# Substitutions in a helical minibinder against an HNH nuclease domain

How can a binder cover exposed hydrocarbon while accommodating the charged and polar groups right beside it? That was the problem on this largely helical site, where isoleucine, leucine and methionine lay among lysines, glutamates and asparagines. The target was an HNH nuclease domain-containing protein from Pseudomonadota.

Target sequence: MYNSALNKYAEYLQEGFDSDIESDVEAIMEDGYASNTEKASLLKTRIGQGNFRQKLIALWGGCAVTGYKDTSMLVASHIKPWRASSNAERLDRFNGLLLLPTLDKAFDSGLISFDAAGKVLISPLLQEPGTLGVSPDMKVKLQAEHQEYMHFHREQVFRDT

Starting binder, 86 residues: SDDDAGEELINLLDELIDVIRDYEANEGDNTEDRLEEYERLLQQIYQRLEELAERNKDNPSLQRILRIVMALIPTVIREIRAEAAQ

Predicted structure:
């Protein structure tokens, strides 16, 4: 069934990598095995990812935690995981952090999260946090619109045990 | 702004997906009236994509993306017309 392969491909596209959107869209159209529905869905996913990333760059201006400015080194990370998000939530700039790759991996894995004040929460499962550039002093500046998404992350993604 | 154009394109893609998915779910079993309606909806989406392209002439990346997205529509219309001819 091609729907399972489509879902896996959609997950790859939304991982926040900054690939060449024009080449990706062309590759989708050249797939001789995808149905027209599957092609349209993949196009939407890829274009949505680029739109989301641009909104996060505009909102954060750099890494949400460290302030690092070279956005080519940063990952657009959904707060409420993409798979759990509605179509509207997937595109919402308040459902995202712009992060350095190591912080993105820790956040996506549930090894860090943030409380309502924006202070980092560090999982007891995170080995050698200092080596990975994670310290208890880290904060993000959350707006009111972030709060429901971050609550989801704390409750459903963060690994406090 | 570029955000507004991207969101408009995503909304048009949602409409396109709905039409194509509904057509394909009933492929081979569509009435002539339903096939005519699918073609009319696809032509309207195509026109709205053309208008989006016209409003964004100064964005070459968006122009290339729009051209690729728009190319899907004639393909589906040809399939609809082939079914109607059977």
């Amino acid at each position: 069934m091609y729907n399972s392969a489509l879902n896996k491909y959609a997950e790859y596209l939304q991982e926040g990598f900054d690939s060449d959107i024009e080449s990706d869209v062309e590759a989708i159209m050249e797939d001789g095995y995808a149905s027209n529905t599957e092609k349209a869905s993949l196009l939407k996913t890829r274009i949505g990812q680029g739109n989301f990333r641009q909104k996060l760059i505009a909102l954060w201006g750099g890494c949400a935690v460290t302030g690092y400015k070279d956005t080519s080194m940063l990952v657009a990370s959904h707060i409420k995981p993409w798979r759990a998000s509605s179509n509207a939530e997937r595109l919402d700039r308040f459902n995202g952090l712009l992060l350095l790759p190591t912080l993105d991996k820790a956040f996506d894995s549930g090894l860090i999260s943030f409380d309502a004040a924006g202070k980092v929460l560090i999982s007891p499962l995170l080995q050698e946090p200092g080596t990975l550039g994670v310290s208890p002093d880290m904060k993000v500046k959350l707006q009111a619109e972030h709060q429901e998404y971050m609550h989801f992350h704390r409750e459903q993604v963060f690994r406090d045990t | 702004s570029d955000d507004d154009a991207g969101e408009e394109l995503i909304n048009l893609l949602d409409e396109l997906i709905d039409v194509i998915r509904d057509y394909e779910a009933n492929e081979g079993d569509n009435t002539e009236d339903r096939l005519e309606e699918y073609e009319r909806l696809l032509q309207q989406i195509y026109q709205r994509l053309e208008e989006l392209a016209e409003r964004n002439k100064d964005n070459p990346s968006l122009q290339r993306i729009l051209r690729i997205v728009m190319a899907l529509i004639p393909t589906v219309i040809r399939e609809i017309r082939a079914e109607a001819a059977q």

The binder met the target with helices 1 and 3. Each mutant was built from and compared with the template, meaning the best design so far. All structures and outcomes here came from computation, not measurement.

## Methionine in place of Ile10

The way I see it, methionine in place of Ile10 was a predicted loss for binding. In helix 1, isoleucine had nestled against target Lys44, Ile47, Gly48, Asn51 and Leu91. Methionine let go of Ile47 and Asn51, and binder Glu7 lost its salt bridge to target Lys55, suggesting a poorer local fit.

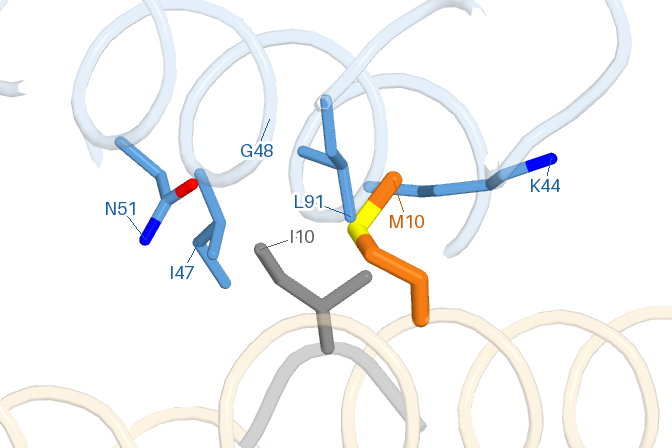
Methionine in place of Ile10 near target Lys44, Ile47 and Leu91, with the old side chain gray, the new one orange and target residues blue. Here and below, any dashes link polar atoms that lie close in one sampled model; only those that persist from model to model count as bonds in the text.

## Histidine in place of Glu24, asparagine in place of Ile68

In simulations, the mutant with histidine at 24 and asparagine at 68 was predicted to bind about as favorably as the template. Histidine gave up the helix 1 glutamate's hydrogen bond to target Thr37. In helix 3, asparagine kept isoleucine's contacts with target Val25, Glu26 and Met29, perhaps because the two are similar in size.

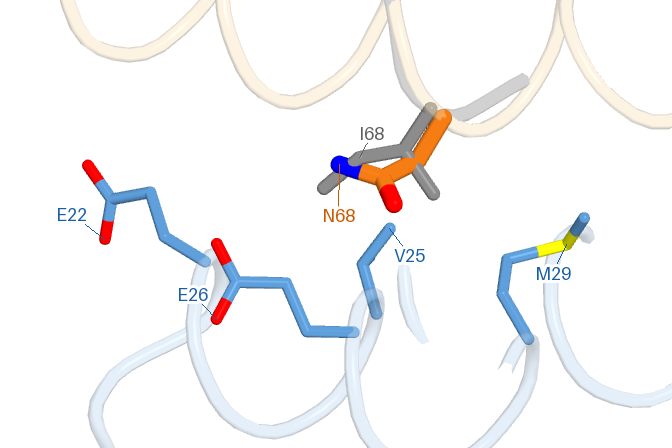
Asparagine in place of Ile68, beside target Val25, Glu26 and Met29.

## Serine in place of Glu24

Modeling suggested that, with serine in place of Glu24, the binder retained its affinity. The short side chain only grazed target Thr37, so the lost hydrogen bond seemed dispensable in this template.

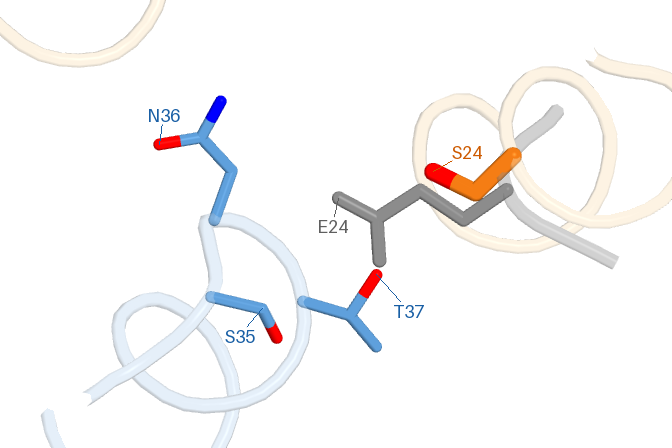
Serine in place of Glu24, near target Asn36 and Thr37.

## Phenylalanine in place of Ile20

According to the structural model, phenylalanine in place of Ile20 left binding essentially unaffected. The helix 1 ring kept target Asn36 and Thr37 and reached Ala40. However, binder Arg21 lost touch with Thr37 and binder Leu72 with Asn36, possibly offsetting the added surface.

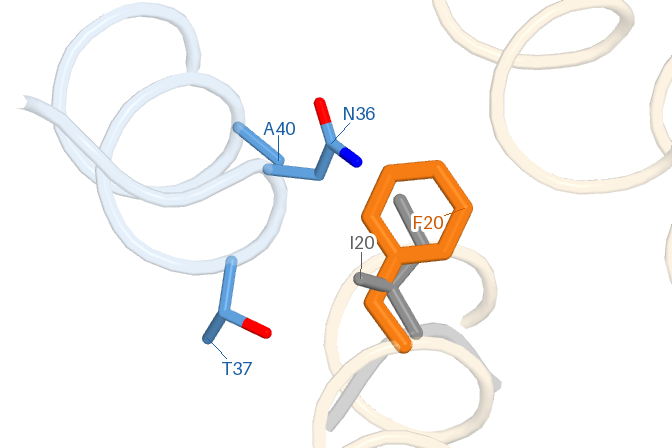
Phenylalanine in place of Ile20, with target Asn36, Thr37 and Ala40.

## Phenylalanine in place of Ile17

Swapped into the template, phenylalanine in place of Ile17 did not appreciably alter predicted binding. This helix 1 position stayed against target Ala40 and Ser41 but traded Lys44 for Thr37. The extra bulk apparently rearranged the packing without improving it.

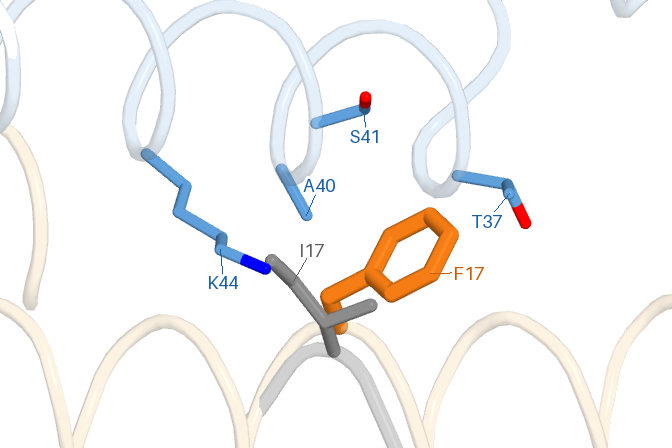
Phenylalanine in place of Ile17, among target Thr37, Ala40, Ser41 and Lys44.

## Aspartate in place of Glu7, arginine in place of Glu24

Predicted binding held with aspartate at 7 and arginine at 24. Aspartate, early in helix 1, preserved the negative charge and the salt bridge to target Lys55, adding a hydrogen bond to Asn51. Arginine lost the bond to target Thr37 and only brushed the surface.

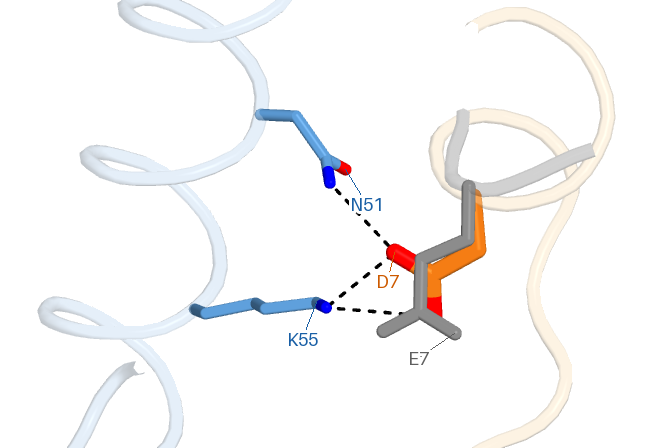
Aspartate in place of Glu7, with target Asn51 and Lys55.

## Methionine in place of Ile10, glutamine in place of Ser61

As I read it, methionine at 10 with glutamine at 61 was a computed loss for binding. Methionine dropped target Asn51 and Leu91, and binder Glu7 again parted from target Lys55. In helix 3, glutamine exchanged serine's hydrogen bond to target Glu22 for contact with Ile21. Methionine alone had already fared worse, so glutamine need not have been responsible.

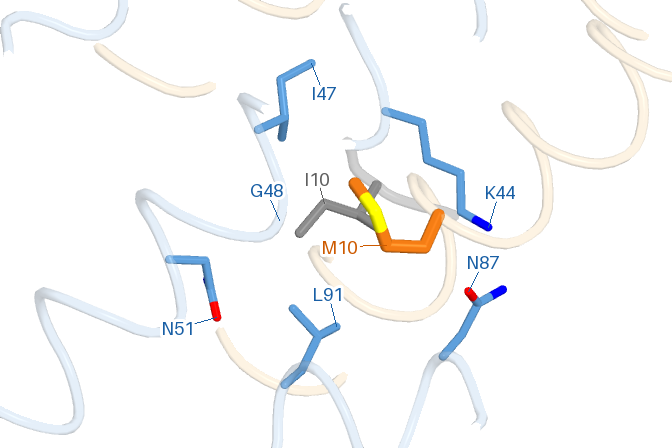
Methionine in place of Ile10, with target Lys44, Ile47, Gly48, Asn51 and Leu91.

## Methionine in place of Leu9

In simulations, the mutant with methionine in place of Leu9 was predicted to bind about as well as the template. Both helix 1 side chains leaned on target Ile47, which seemed to accept either hydrophobic partner.

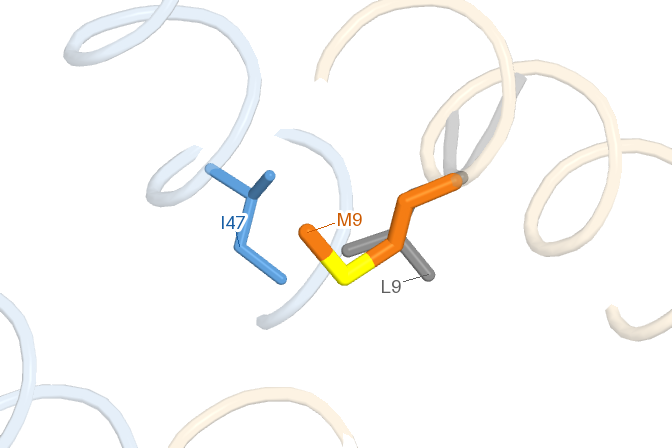
Methionine in place of Leu9, beside target Ile47.

## Arginine in place of Leu72

Modeling suggested that, with arginine in place of Leu72, the binder lost a great deal of affinity. From helix 3, leucine had covered target Met29, Asn36 and Ala40. Arginine kept only Met29 and brought its positive charge close to target Lys39. Lost packing and repulsion probably both contributed.

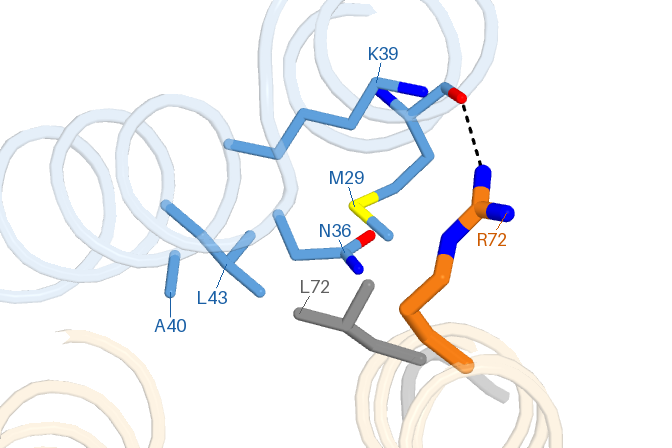
Arginine in place of Leu72, near target Met29, Asn36, Lys39 and Ala40.

## Leucine in place of Glu7, glutamate in place of Ile17

According to the structural model, leucine at 7 with glutamate at 17 increased binding. Leucine abandoned the salt bridge to target Lys55 and settled against Asn87, Ala88 and Leu91, a largely nonpolar patch. Glutamate kept target Ala40 and Ser41 and formed a salt bridge with Lys44, while binder Asp14 gained a hydrogen bond to target Asn87. Neither substitution was tested alone, so the credit belonged to the pair. This mutant became the template.

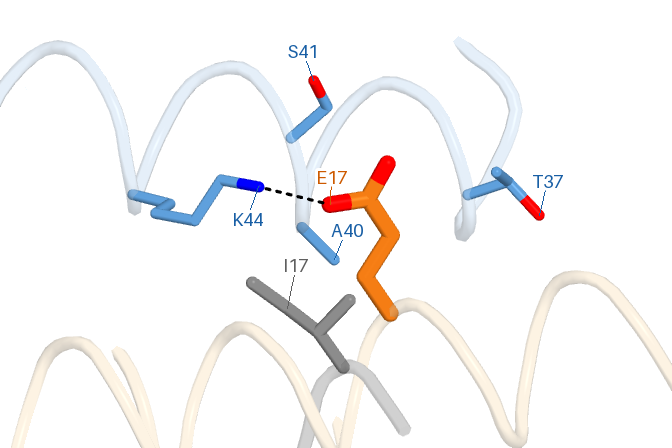
Glutamate in place of Ile17, with target Ala40, Ser41 and Lys44.

## Histidine in place of Glu24

Swapped into the new template, histidine in place of Glu24 impaired predicted binding. It lost the hydrogen bond to target Thr37 and made only glancing contact there and at Asn36. Earlier mutants had shed that bond harmlessly, so its value may have depended on the background.

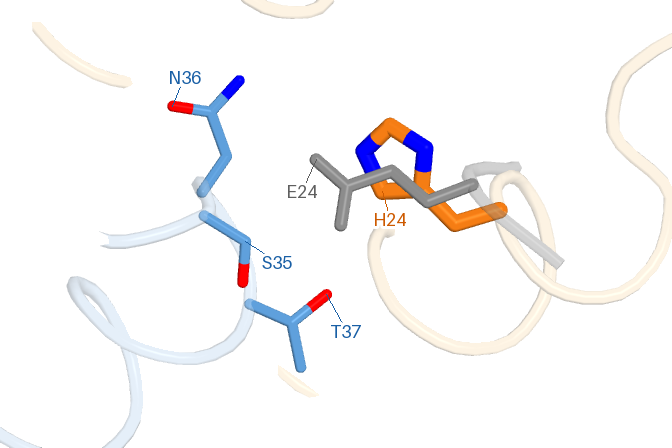
Histidine in place of Glu24, near target Asn36 and Thr37.

## Phenylalanine in place of Glu24

Predicted binding worsened with phenylalanine in place of Glu24. The ring rested against target Asn36 but could not hydrogen-bond to Thr37. In this template, nonpolar contact seemed a poor replacement for that bond.

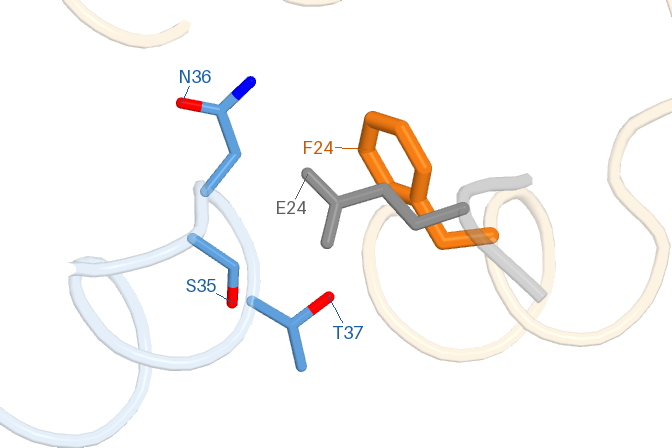
Phenylalanine in place of Glu24, near target Asn36 and Thr37.

## Methionine in place of Ile10, with Leu7 and Glu17 present

To my eye, methionine in place of Ile10 was a predicted gain here. In this template, isoleucine already touched target Asn87 instead of Asn51. Methionine kept Lys44, Gly48, Asn87 and Leu91, released Ile47 and reached Trp82, whose aromatic ring suits a flexible, sulfur-containing chain.

Both earlier methionine mutants had missed Trp82 and broken binder Glu7's salt bridge. With leucine at 7, that bridge was no longer there to lose, which may help explain the reversal. Met10 was carried forward.

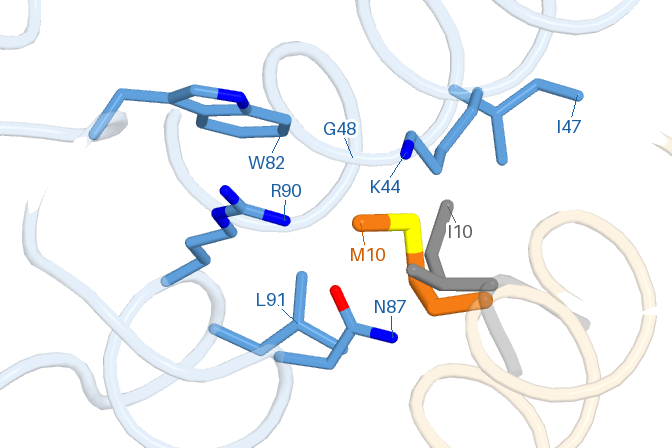
Methionine in place of Ile10, with target Lys44, Trp82, Asn87 and Leu91.

## Valine in place of Gly6

In simulations, the mutant with valine in place of Gly6 was predicted to bind more favorably than the template. Glycine, near the start of helix 1, had scarcely reached target Asn51 and Leu91. Valine pressed against both, plausibly filling a gap, and binder Met10 added contact with target Arg90. The computed gain came even though binder Glu17 lost its salt bridge to target Lys44. Val6 joined the template.

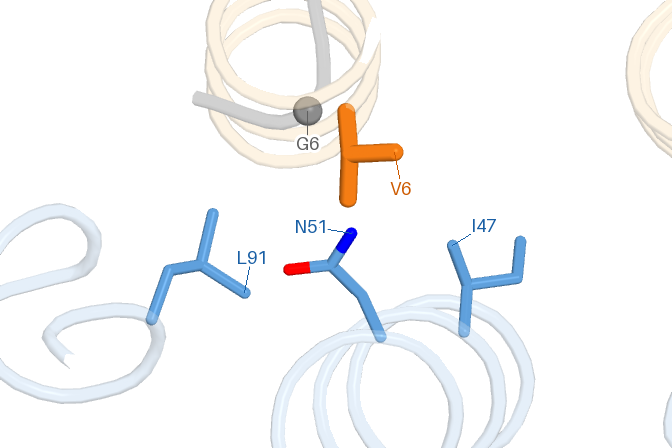
Valine in place of Gly6, with target Asn51 and Leu91.

## Tryptophan in place of Leu13, lysine in place of Glu17

Modeling suggested that, with tryptophan at 13 and lysine at 17, the binder lost much of its affinity. Leu13, in helix 1, had lain against target Leu43 and Lys44, and Glu17 against Ala40 and Ser41. The mutant could not be placed reliably on the target, so its contacts were unknown. Crowding by tryptophan or repulsion between the new lysine and target Lys44 were possible causes, but could not be separated.

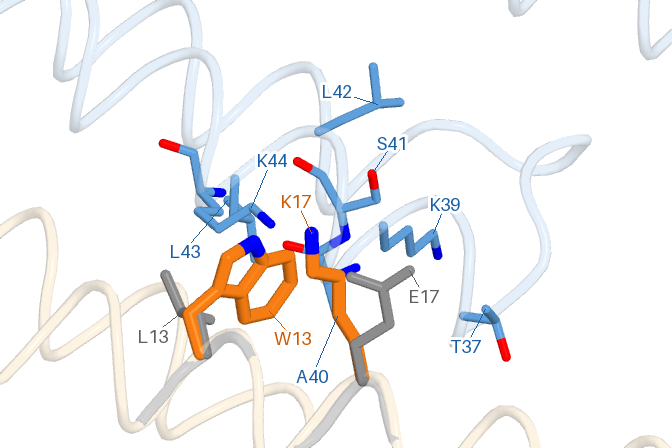
Tryptophan in place of Leu13 and lysine in place of Glu17, laid onto the template's pose near target Ala40, Ser41, Leu43 and Lys44.

## Phenylalanine in place of Asp2, isoleucine in place of Glu17

According to the structural model, phenylalanine at 2 with isoleucine at 17 left binding about unchanged. Asp2, at the tip of helix 1, had lacked a steady partner, whereas phenylalanine met target Glu15, Gly16 and Phe17. Isoleucine kept target Ala40 and Ser41 and added Lys44. The contacts did not explain why this extra packing brought no gain.

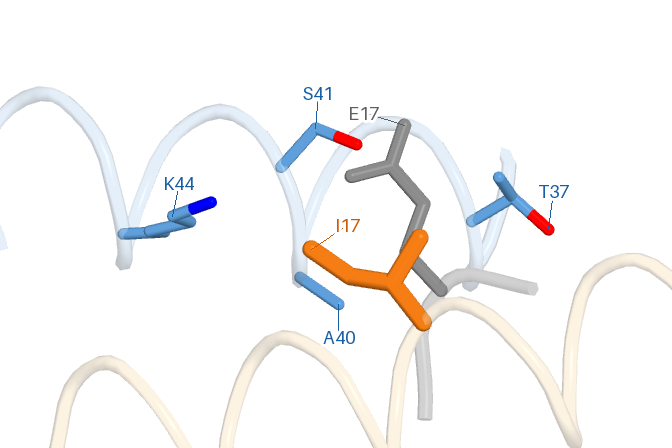
Isoleucine in place of Glu17, with target Ala40, Ser41 and Lys44.

## Arginine in place of Ile20

Swapped into the template, arginine in place of Ile20 weakened predicted binding. Isoleucine had covered target Asn36 and Thr37, but arginine only skimmed Thr37, and binder Arg21 lost its contacts there too. Since phenylalanine had been tolerated earlier, this position seemed to prefer a nonpolar side chain.

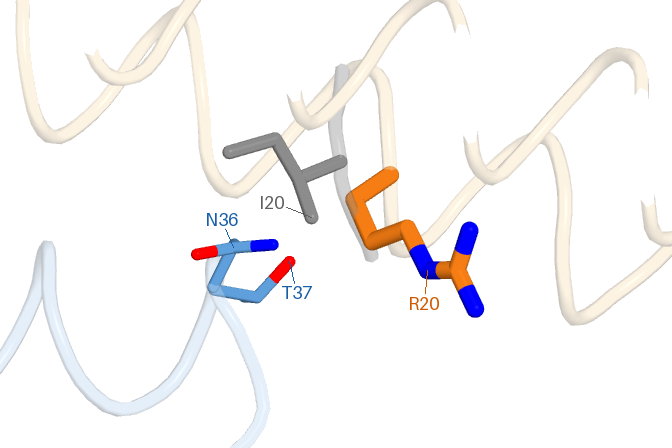
Arginine in place of Ile20, near target Asn36 and Thr37.

## The design with Val6, Leu7, Met10 and Glu17

The best design carried valine in place of Gly6, leucine in place of Glu7, methionine in place of Ile10 and glutamate in place of Ile17. It was predicted to bind far better than the start, with a confidently modeled interface.

Final sequence: SDDDAVLELMNLLDELEDVIRDYEANEGDNTEDRLEEYERLLQQIYQRLEELAERNKDNPSLQRILRIVMALIPTVIREIRAEAAQ

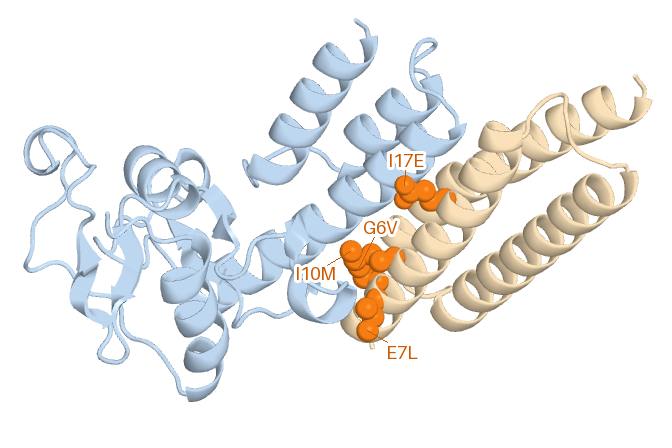
The whole final complex, with the target pale blue, the binder pale orange and side chains that differ from the start as orange spheres.

## What this target wanted from a binder

The predictions favored a hydrophobic cluster of binder Val6, Leu7 and Met10 around target Leu91, with methionine helping only once Leu7 and Glu17 were present. They also favored nonpolar residues at binder position 20, over target Asn36 and Thr37, and at 72, against target Met29 and Ala40. Binder Leu13 and Asp14 stayed beside target Lys44, although neither was tested alone.

In the later designs, the predictions favored keeping binder Glu24 hydrogen-bonded to target Thr37. Position 9 accepted leucine or methionine, and 17 accommodated glutamate, isoleucine or phenylalanine in the backgrounds tried. The substitutions to avoid were arginine at 20, histidine or phenylalanine at 24 in the later background, and above all arginine at 72 or Trp13 paired with Lys17, both of which put positive charge on a face already opposite target lysines.